# Tuning a nanobody against a ribonuclease P protein

The target is the protein component of ribonuclease P, the enzyme that trims the 5′ end of precursor tRNAs, from an unclassified member of the Flavobacteriaceae. The binding site spans a helix, neighboring strands and nearby loops, and mixes hydrophobic side chains with charged ones. The binder is a 125-residue nanobody. Nothing described here has been made or assayed, so every structure and binding effect is a prediction.

Target sequence: MFSLPKLFRLKNENQIKLLFDKGKTITYGGITLKYLQTNDELKVGFSAPKRRFPKAVLRNKIKRRMRESFRLQYREILGVDFKGLGYFIFTSKKEVKTSDVHRTFTNILTKWKNSEA

Starting nanobody: QVQLVETGGGLVQTGGSLRLSCKASGRDIDKYKIGWFRQAPGKERDFVAKILVLFGITTYADSVKGRFTISRDNASNMVYLLMNNLKPEDTAVYYCAAANEFENGITDAEKYKYWGQGTQVTVSS

Co-folded model of the target and the binder:
Amino acid sequence: MFSLPKLFRLKNENQIKLLFDKGKTITYGGITLKYLQTNDELKVGFSAPKRRFPKAVLRNKIKRRMRESFRLQYREILGVDFKGLGYFIFTSKKEVKTSDVHRTFTNILTKWKNSEA
Amino acid sequence: QVQLVETGGGLVQTGGSLRLSCKASGRDIDKYKIGWFRQAPGKERDFVAKILVLFGITTYADSVKGRFTISRDNASNMVYLLMNNLKPEDTAVYYCAAANEFENGITDAEKYKYWGQGTQVTVSS
């Protein structure tokens, strides 16, 4: 319950390599999701590239907003038993509002869920 | 819009070492991954190594694992290939190449849009 973010962390190098070599891509609203179905419980990661956002404070703000939007919506949209690997990369060239990130995640998570049908 | 320049090639004896460098420049270079390929006489271009810059995760062809090391300078657009324990079969023109950062199948040369001119590596027996 209170430790949900730790359960969702995608950190394993082999899983990241597999995801980026074999995964599929959804791009919407300045965010790109790499995703792959696996037999393991859901693992996700979030990135704001240094090459576009050199200041760490801004990168951390962007990552926090993405993580927050995912946390608020994933159970309703993906379901509690959803399995797979995902990595969300902020690809917009400018900072965006929290409400825009939420709307973007609604669309991306819906597309991800539908890709399994 | 991306320019790639390889340096560091040359003639070396079996068992020797070389370090290849690839300088990437141009507009929007941050949208690309960079990898190394090689082409031996009479053969197609073969994958050698790549690095997922965002994570620092490396991938090598089986023929070079344990002997070659790909790396990147954090402050620049330089990518290196350190080649140790060279063998005559490593003789080839070595290319650095760039592909879109989200492109799958990154070991396939046809997925790479931009290529350097190549640098010759010759390993004498």
């Amino acid at each position: 319950m209170f430790s949900l973010p730790k359960l969702f962390r995608l950190k394993n190098e082999n899983q990241i390599k597999l995801l980026f070599d074999k995964g599929k891509t959804i791009t919407y609203g300045g965010i790109t999701l790499k995703y792959l179905q696996t037999n393991d419980e859901l693992k996700v990661g979030f990135s704001a590239p240094k090459r576009r956002f050199p200041k760490a404070v801004l990168r951390n703000k962007i990552k926090r907003r993405m993580r927050e939007s995912f946390r608020l919506q994933y159970r309703e949209i993906l379901g509690v038993d959803f399995k797979g690997l995902g990595y969300f990369i902020f690809t917009s060239k400018k900072e965006v509002k929290t409400s825009d990130v939420h709307r973007t995640f609604t669309n991306i998570l819906t597309k991800w869920k539908n890709s399994e049908a | 819009q991306v320019q790639l320049v390889e340096t560091g090639g040359g003639l070396v004896q079996t068992g020797g070492s070389l370090r290849l460098s690839c300088k990437a420049s141009g507009r929007d270079i941050d949208k690309y991954k960079i990898g190394w390929f090689r082409q031996a006489p009479g053969k197609e271009r073969d994958f050698v190594a790549k690095i997922l810059v965002l994570f620092g995760i490396t991938t090598y062809a089986d023929s070079v694992k344990g002997r070659f090391t790909i790396s990147r300078d954090n402050a620049s657009n330089m990518v290196y290939l350190l080649m140790n324990n060279l063998k005559p079969e490593d003789t080839a023109v070595y290319y650095c190449a760039a592909a879109n950062e989200f492109e799958n199948g990154i070991t396939d040369a046809e997925k790479y849009k931009y290529w350097g001119q190549g640098t010759q590596v010759t390993v004498s027996s």

Residues are numbered sequentially along each chain, not by an antibody scheme. In the starting model, the binder's CDR2 residues Leu52, Leu54, Phe55 and Ile57 cover a largely hydrophobic surface that includes target Ile16, Phe20, Tyr87 and Ile89. In CDR3, Phe102 rests on the target's strands and Asn104 hydrogen-bonds to target Gly23 and Lys34. Binder Asp30 and Glu101 form salt bridges with target Arg51.

Each variant adds one mutation to the reference, the best design so far, and is compared with it.

## 1. G56D

G56D outperforms the starting design in silico. Neither glycine nor aspartate at this CDR2 position keeps a steady contact with the target, so the contacts do not explain the gain. Aspartate may restrict the loop's flexibility, or its negative charge may suit a target rich in lysine and arginine. This variant becomes the reference.

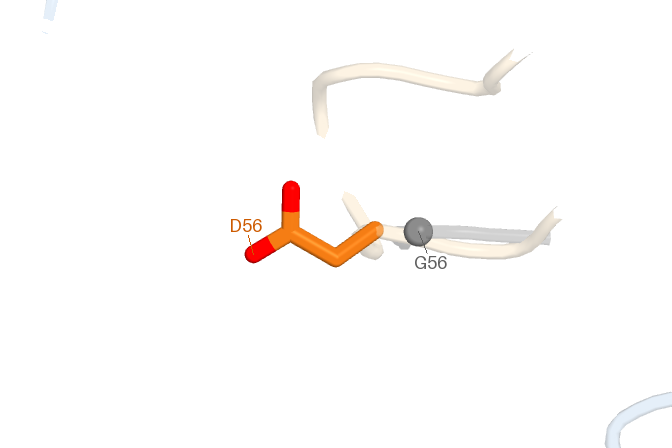
G56D, with the old side chain in gray and the new one in orange; target residues, blue in these close-ups, are too distant to be drawn here. In every panel, a dashed line is a polar contact in that particular model; the description keeps to bonds found in a majority of the models.

## 2. E101D

Predicted binding is reduced by E101D. In the current reference, CDR3 Glu101 only grazes target Phe20, and aspartate does the same. The mutation keeps the charge but holds it closer to the backbone. That shorter reach might matter, although the contacts show no clear cause. Glu101 stays.

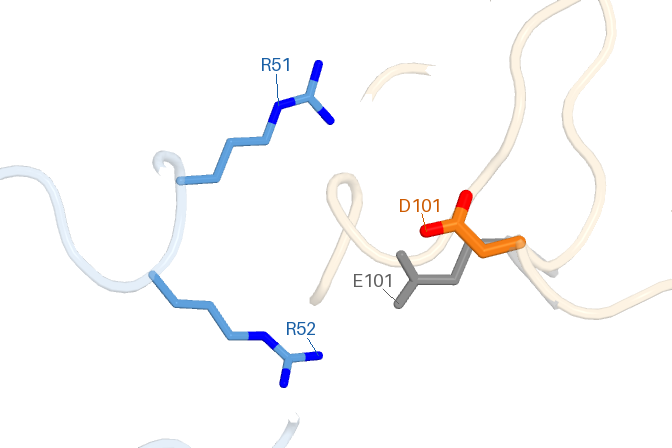
E101D, shown with target Arg51 and Arg52.

## 3. N104W

The N104W variant underperforms in silico by a wide margin. Asn104 in CDR3 lies against target Asp21 and Lys22, and hydrogen-bonds to Lys34 and the backbone of Gly23. With tryptophan, the complex cannot be modelled reliably, so its new contacts are unknown. A bulky indole probably cannot replace a small amide that both donates and accepts hydrogen bonds. Asn104 is kept.

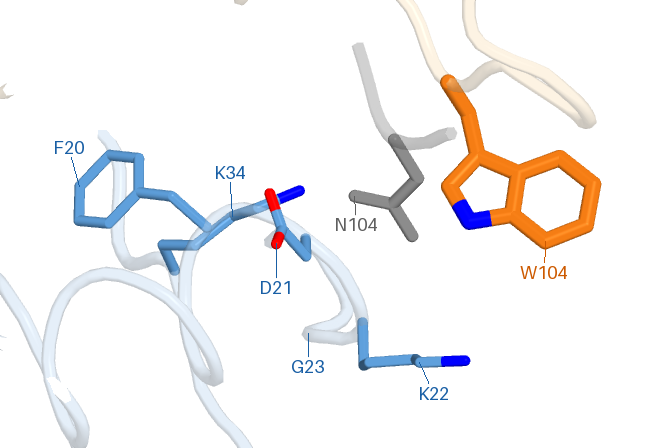
N104W laid onto the reference pose, with target Phe20, Asp21, Lys22, Gly23 and Lys34.

## 4. T59S

With T59S, predicted binding is essentially unchanged. Threonine and serine at this CDR2 position both make only glancing contact with target Lys17, which suggests that threonine's extra methyl group contributes little. The reference retains Thr59.

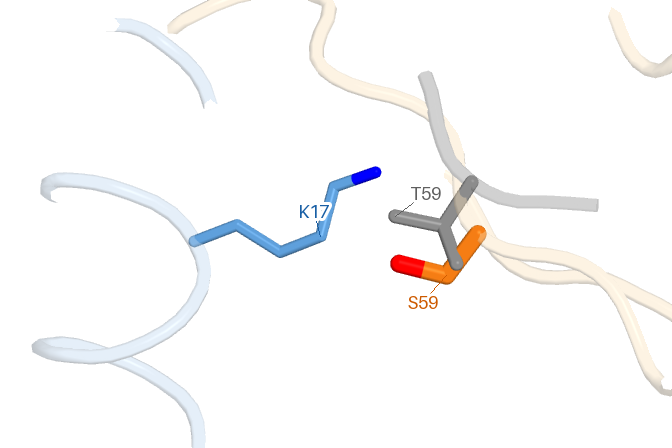
T59S beside target Lys17.

## 5. F55I

F55I reduces predicted binding. The ring of CDR2 Phe55 sits against target Ile16, Phe20 and Tyr87. Isoleucine keeps Phe20 and picks up Ile89, but loses Ile16 and Tyr87. Elsewhere, binder Asp28 gains a salt bridge with target Lys93, and binder Phe102 gains contact with target Lys34. Isoleucine is hydrophobic, but its shorter, branched shape may fill this space less well. The mutation is dropped.

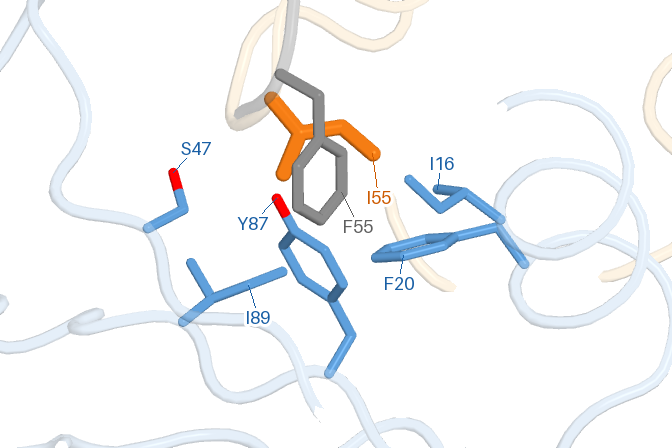
F55I, with the old binder laid onto the new pose, near target Ile16, Phe20, Ser47, Tyr87 and Ile89.

## 6. I106T

Predicted binding is improved by I106T. Ile106 in CDR3 presses a hydrocarbon side chain against target Asp21, a poor partner for a charged residue. With threonine, that contact gives way to a hydrogen bond from the binder's backbone to Asp21. The smaller, more polar side chain plausibly lets the loop settle beside the aspartate. The new reference carries G56D+I106T.

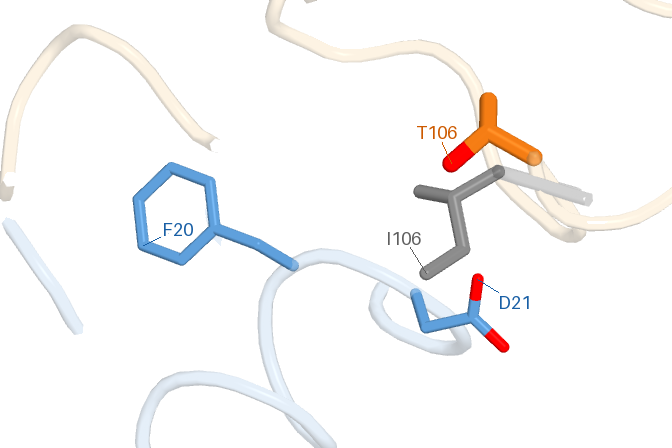
I106T with target Phe20 and Asp21.

## 7. F102Y

F102Y sharply reduces predicted binding. Phe102 in CDR3 nestles against target Phe20, Thr32 and Ile89, while its backbone hydrogen-bonds to Lys34. Tyrosine preserves the backbone bond but trades those side-chain contacts for target Thr25. The added hydroxyl seems not to fit this largely nonpolar spot, displacing the ring. Phe102 remains.

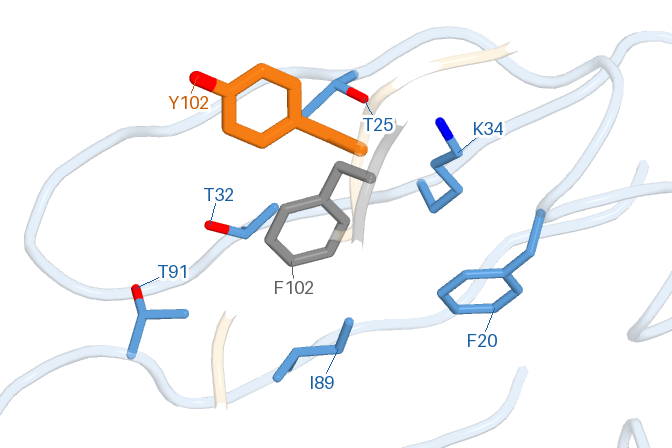
F102Y among target Phe20, Thr25, Thr32, Lys34, Ile89 and Thr91.

## 8. K33R

The K33R variant underperforms the reference in silico. Lys33 in CDR1 donates a hydrogen bond to the backbone of target Phe20, whereas arginine only brushes that residue. The charge is conserved, so the larger guanidinium group may simply be harder to accommodate. The mutation is not carried forward.

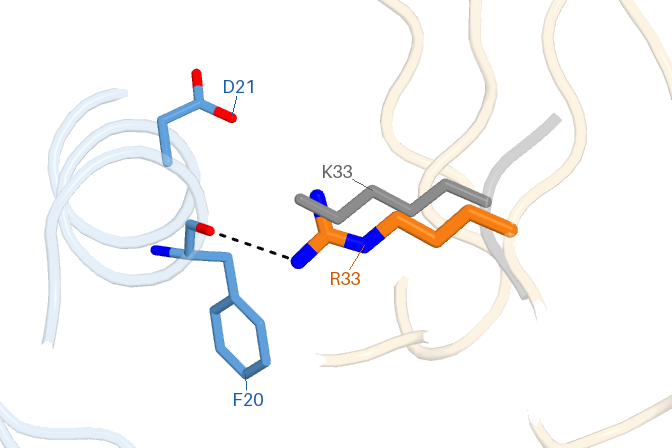
K33R near target Phe20 and Asp21.

## 9. F55M

F55M leaves predicted binding about the same. Methionine retains the contacts with target Phe20 and Tyr87, gives up Ile16, and adds Ser47 and Ile89. Its neighbors adjust: binder Leu54 moves from target Ile89 to Arg52, binder Ile57 from Glu13 to Phe20, and binder Phe102 exchanges Ile89 for Lys34.

A long, flexible, nonpolar chain can apparently stand in for the ring. Since methionine also loses Ile16, that loss alone is unlikely to explain the isoleucine result. Phe55 stays in the reference.

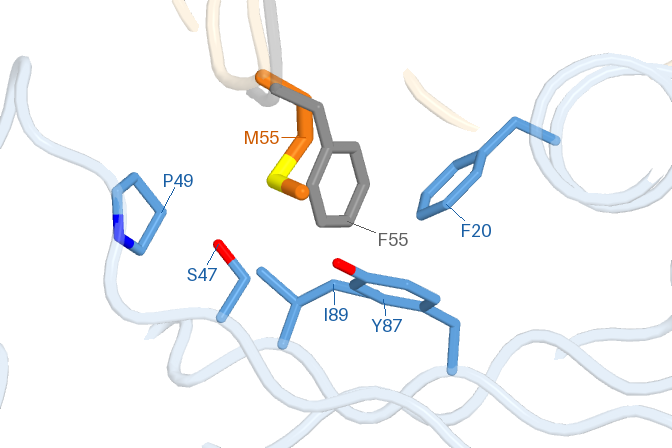
F55M, with the old binder laid onto the new pose, alongside target Phe20, Ser47, Pro49, Tyr87 and Ile89.

## 10. T59Y

Predicted binding is greatly reduced by T59Y. Where threonine merely skims target Lys17, tyrosine lies against it and hydrogen-bonds to its backbone. However, binder Phe55 shifts from target Ile16 and Tyr87 toward Ser47 and Ile89, and binder Leu54 loses Ile89. The large ring may gain its local contacts at the cost of the fit of CDR2 as a whole. Thr59 is retained.

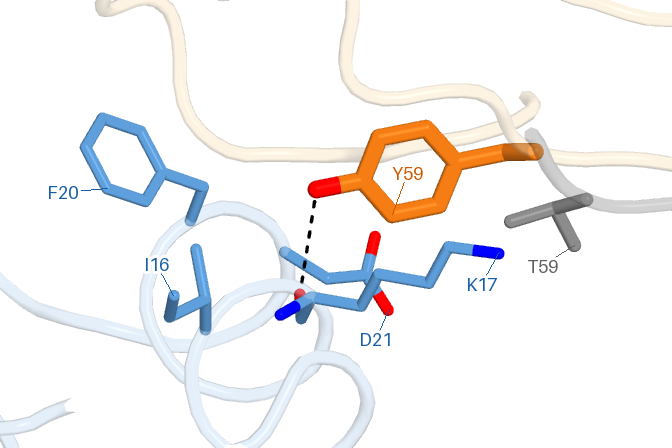
T59Y with target Ile16, Lys17, Phe20 and Asp21.

## 11. I57V

I57V falls far short of the reference in silico. Ile57 in CDR2 lies along the target helix, touching Glu13, Ile16 and Lys17. Valine, one carbon smaller, keeps Glu13 and Lys17 but no longer reaches Ile16. The size of the penalty suggests that close hydrophobic packing matters here. Ile57 is kept.

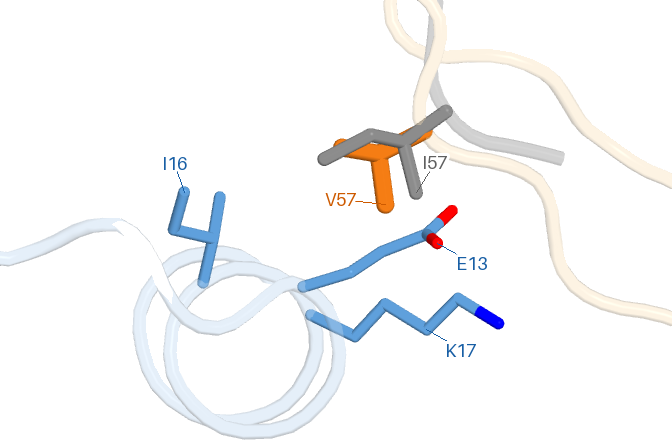
I57V against target Glu13, Ile16 and Lys17.

## 12. F55H

With F55H, predicted binding is strongly reduced. Histidine still contacts target Phe20 and Tyr87 and adds a hydrogen bond to Ser47, but loses Ile16. Binder Val53 and Phe102 gain contact with target Arg51 and Lys34, respectively, while binder Ile57 loses Glu13. Methionine is tolerated with similar partners, so polarity is the likelier problem: the new bond may not repay the cost of stripping water from the imidazole. The reference is unchanged.

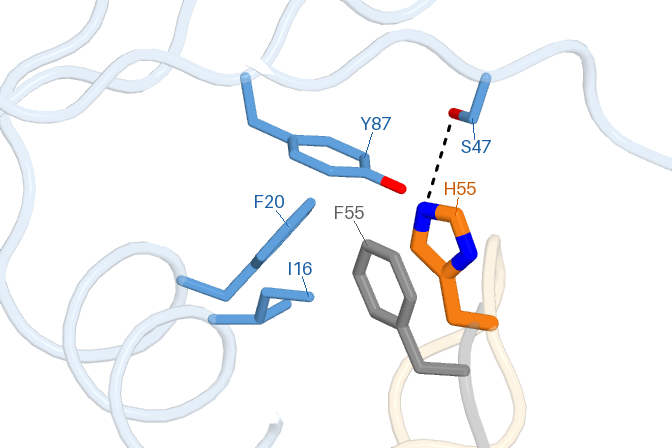
F55H with target Ile16, Phe20, Ser47 and Tyr87.

## 13. G105F

The G105F variant underperforms badly in silico. Gly105 in CDR3 uses its backbone to hydrogen-bond with target Asp21, including Asp21's own main chain. Phenylalanine bonds to the backbone of target Phe20 instead, and binder Asn104 loses its bond to target Gly23. In CDR1, Asp28 gains a salt bridge with target Arg52 and Ile29 meets Arg51, without rescuing the variant. Having no side chain probably lets glycine bring the loop close to the helix end, and it stays.

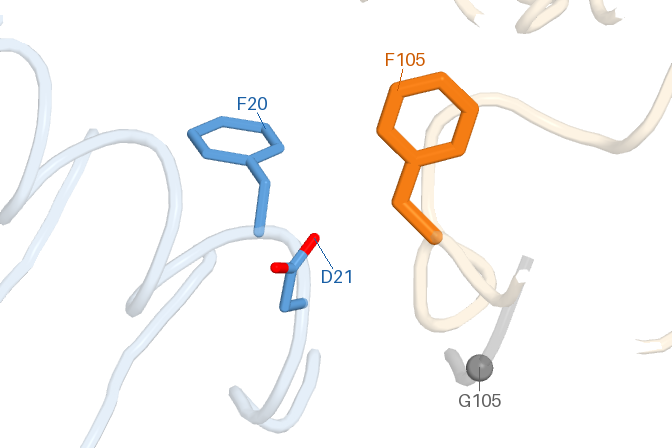
G105F, with the old binder laid onto the new pose, beside target Phe20 and Asp21.

## 14. T59Q

T59Q reduces predicted binding. Threonine's light touch on target Lys17 disappears, and glutamine finds no lasting partner. So faint a contact hardly explains the result. Taken with serine and tyrosine, it suggests that this position prefers a small side chain. Thr59 remains.

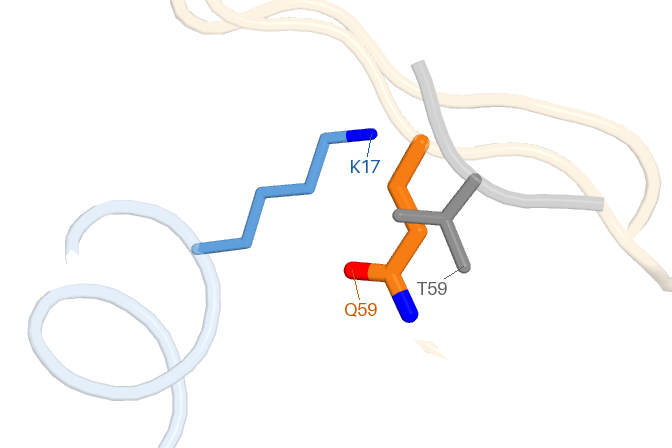
T59Q near target Lys17.

## 15. F55Y

Predicted binding is much reduced with F55Y. The variant yields no trustworthy pose to compare with Phe55's seat on target Ile16, Phe20 and Tyr87. Tyrosine differs only by a hydroxyl, which may be too bulky or too polar for this surface. Polarity would also fit the histidine result. Phe55 is retained.

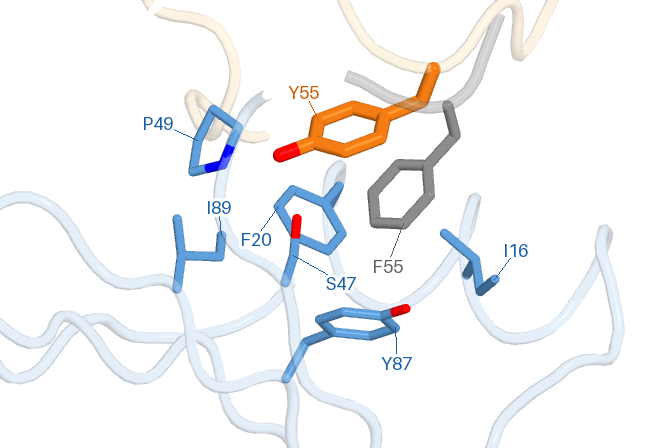
F55Y laid onto the reference pose, with target Ile16, Phe20, Ser47, Pro49, Tyr87 and Ile89.

## 16. K33H

K33H outperforms the reference in silico. Histidine gives up lysine's hydrogen bond to the backbone of target Phe20 and only grazes that residue. Arginine does the same with the opposite outcome, so the contacts cannot account for the difference. A compact, mostly neutral side chain may sit more comfortably against this positively charged target. The mutation is carried forward.

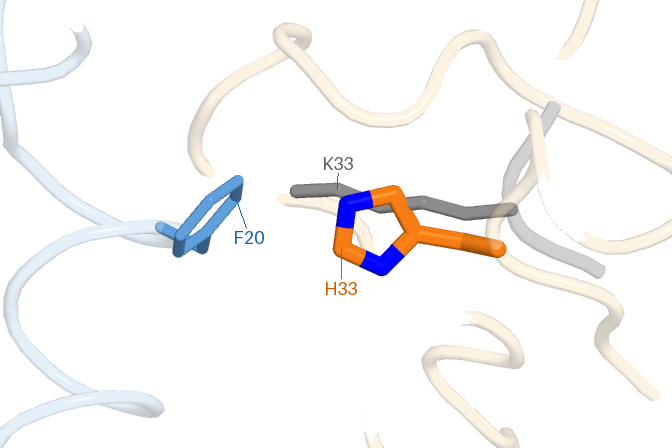
K33H beside target Phe20.

## The resulting design

The best design is K33H+G56D+I106T. It far outperforms the starting nanobody in silico, and its interface is modelled with confidence.

Final sequence: QVQLVETGGGLVQTGGSLRLSCKASGRDIDKYHIGWFRQAPGKERDFVAKILVLFDITTYADSVKGRFTISRDNASNMVYLLMNNLKPEDTAVYYCAAANEFENGTTDAEKYKYWGQGTQVTVSS

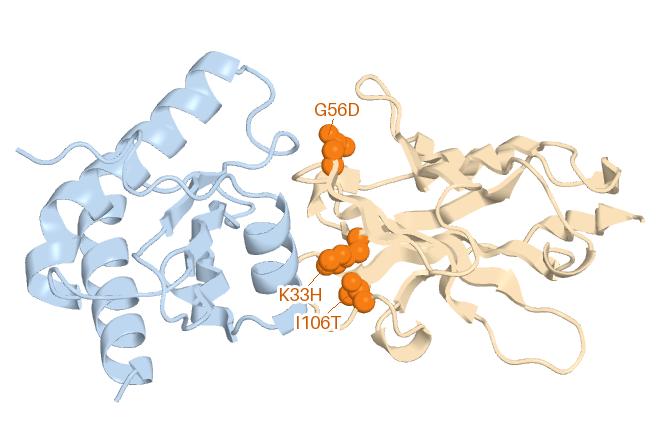
The final complex, with the target in pale blue, the binder in pale orange and the mutated side chains as orange spheres.

## What this target wants from a binder

The predictions favor a snug hydrophobic surface over target Ile16, Phe20, Tyr87 and Ile89, supplied by binder Leu52, Leu54, Phe55, Ile57 and Phe102. Position 55 does best with phenylalanine or methionine, position 57 with isoleucine over valine, and position 102 with phenylalanine over tyrosine. The leucines are untested.

Around target Asp21, Gly23 and Lys34, the models favor hydrogen bonds from a compact CDR3: asparagine at 104, glycine at 105 and threonine rather than isoleucine at 106. Around this core, they prefer histidine at 33, aspartate at 56, threonine or serine at 59 and glutamate at 101, for reasons the contacts leave largely open.

The changes expected to weaken binding most are polar rings at 55, a hydroxyl on the ring at 102, a shorter side chain at 57, and bulky aromatics at 59, 104 or 105.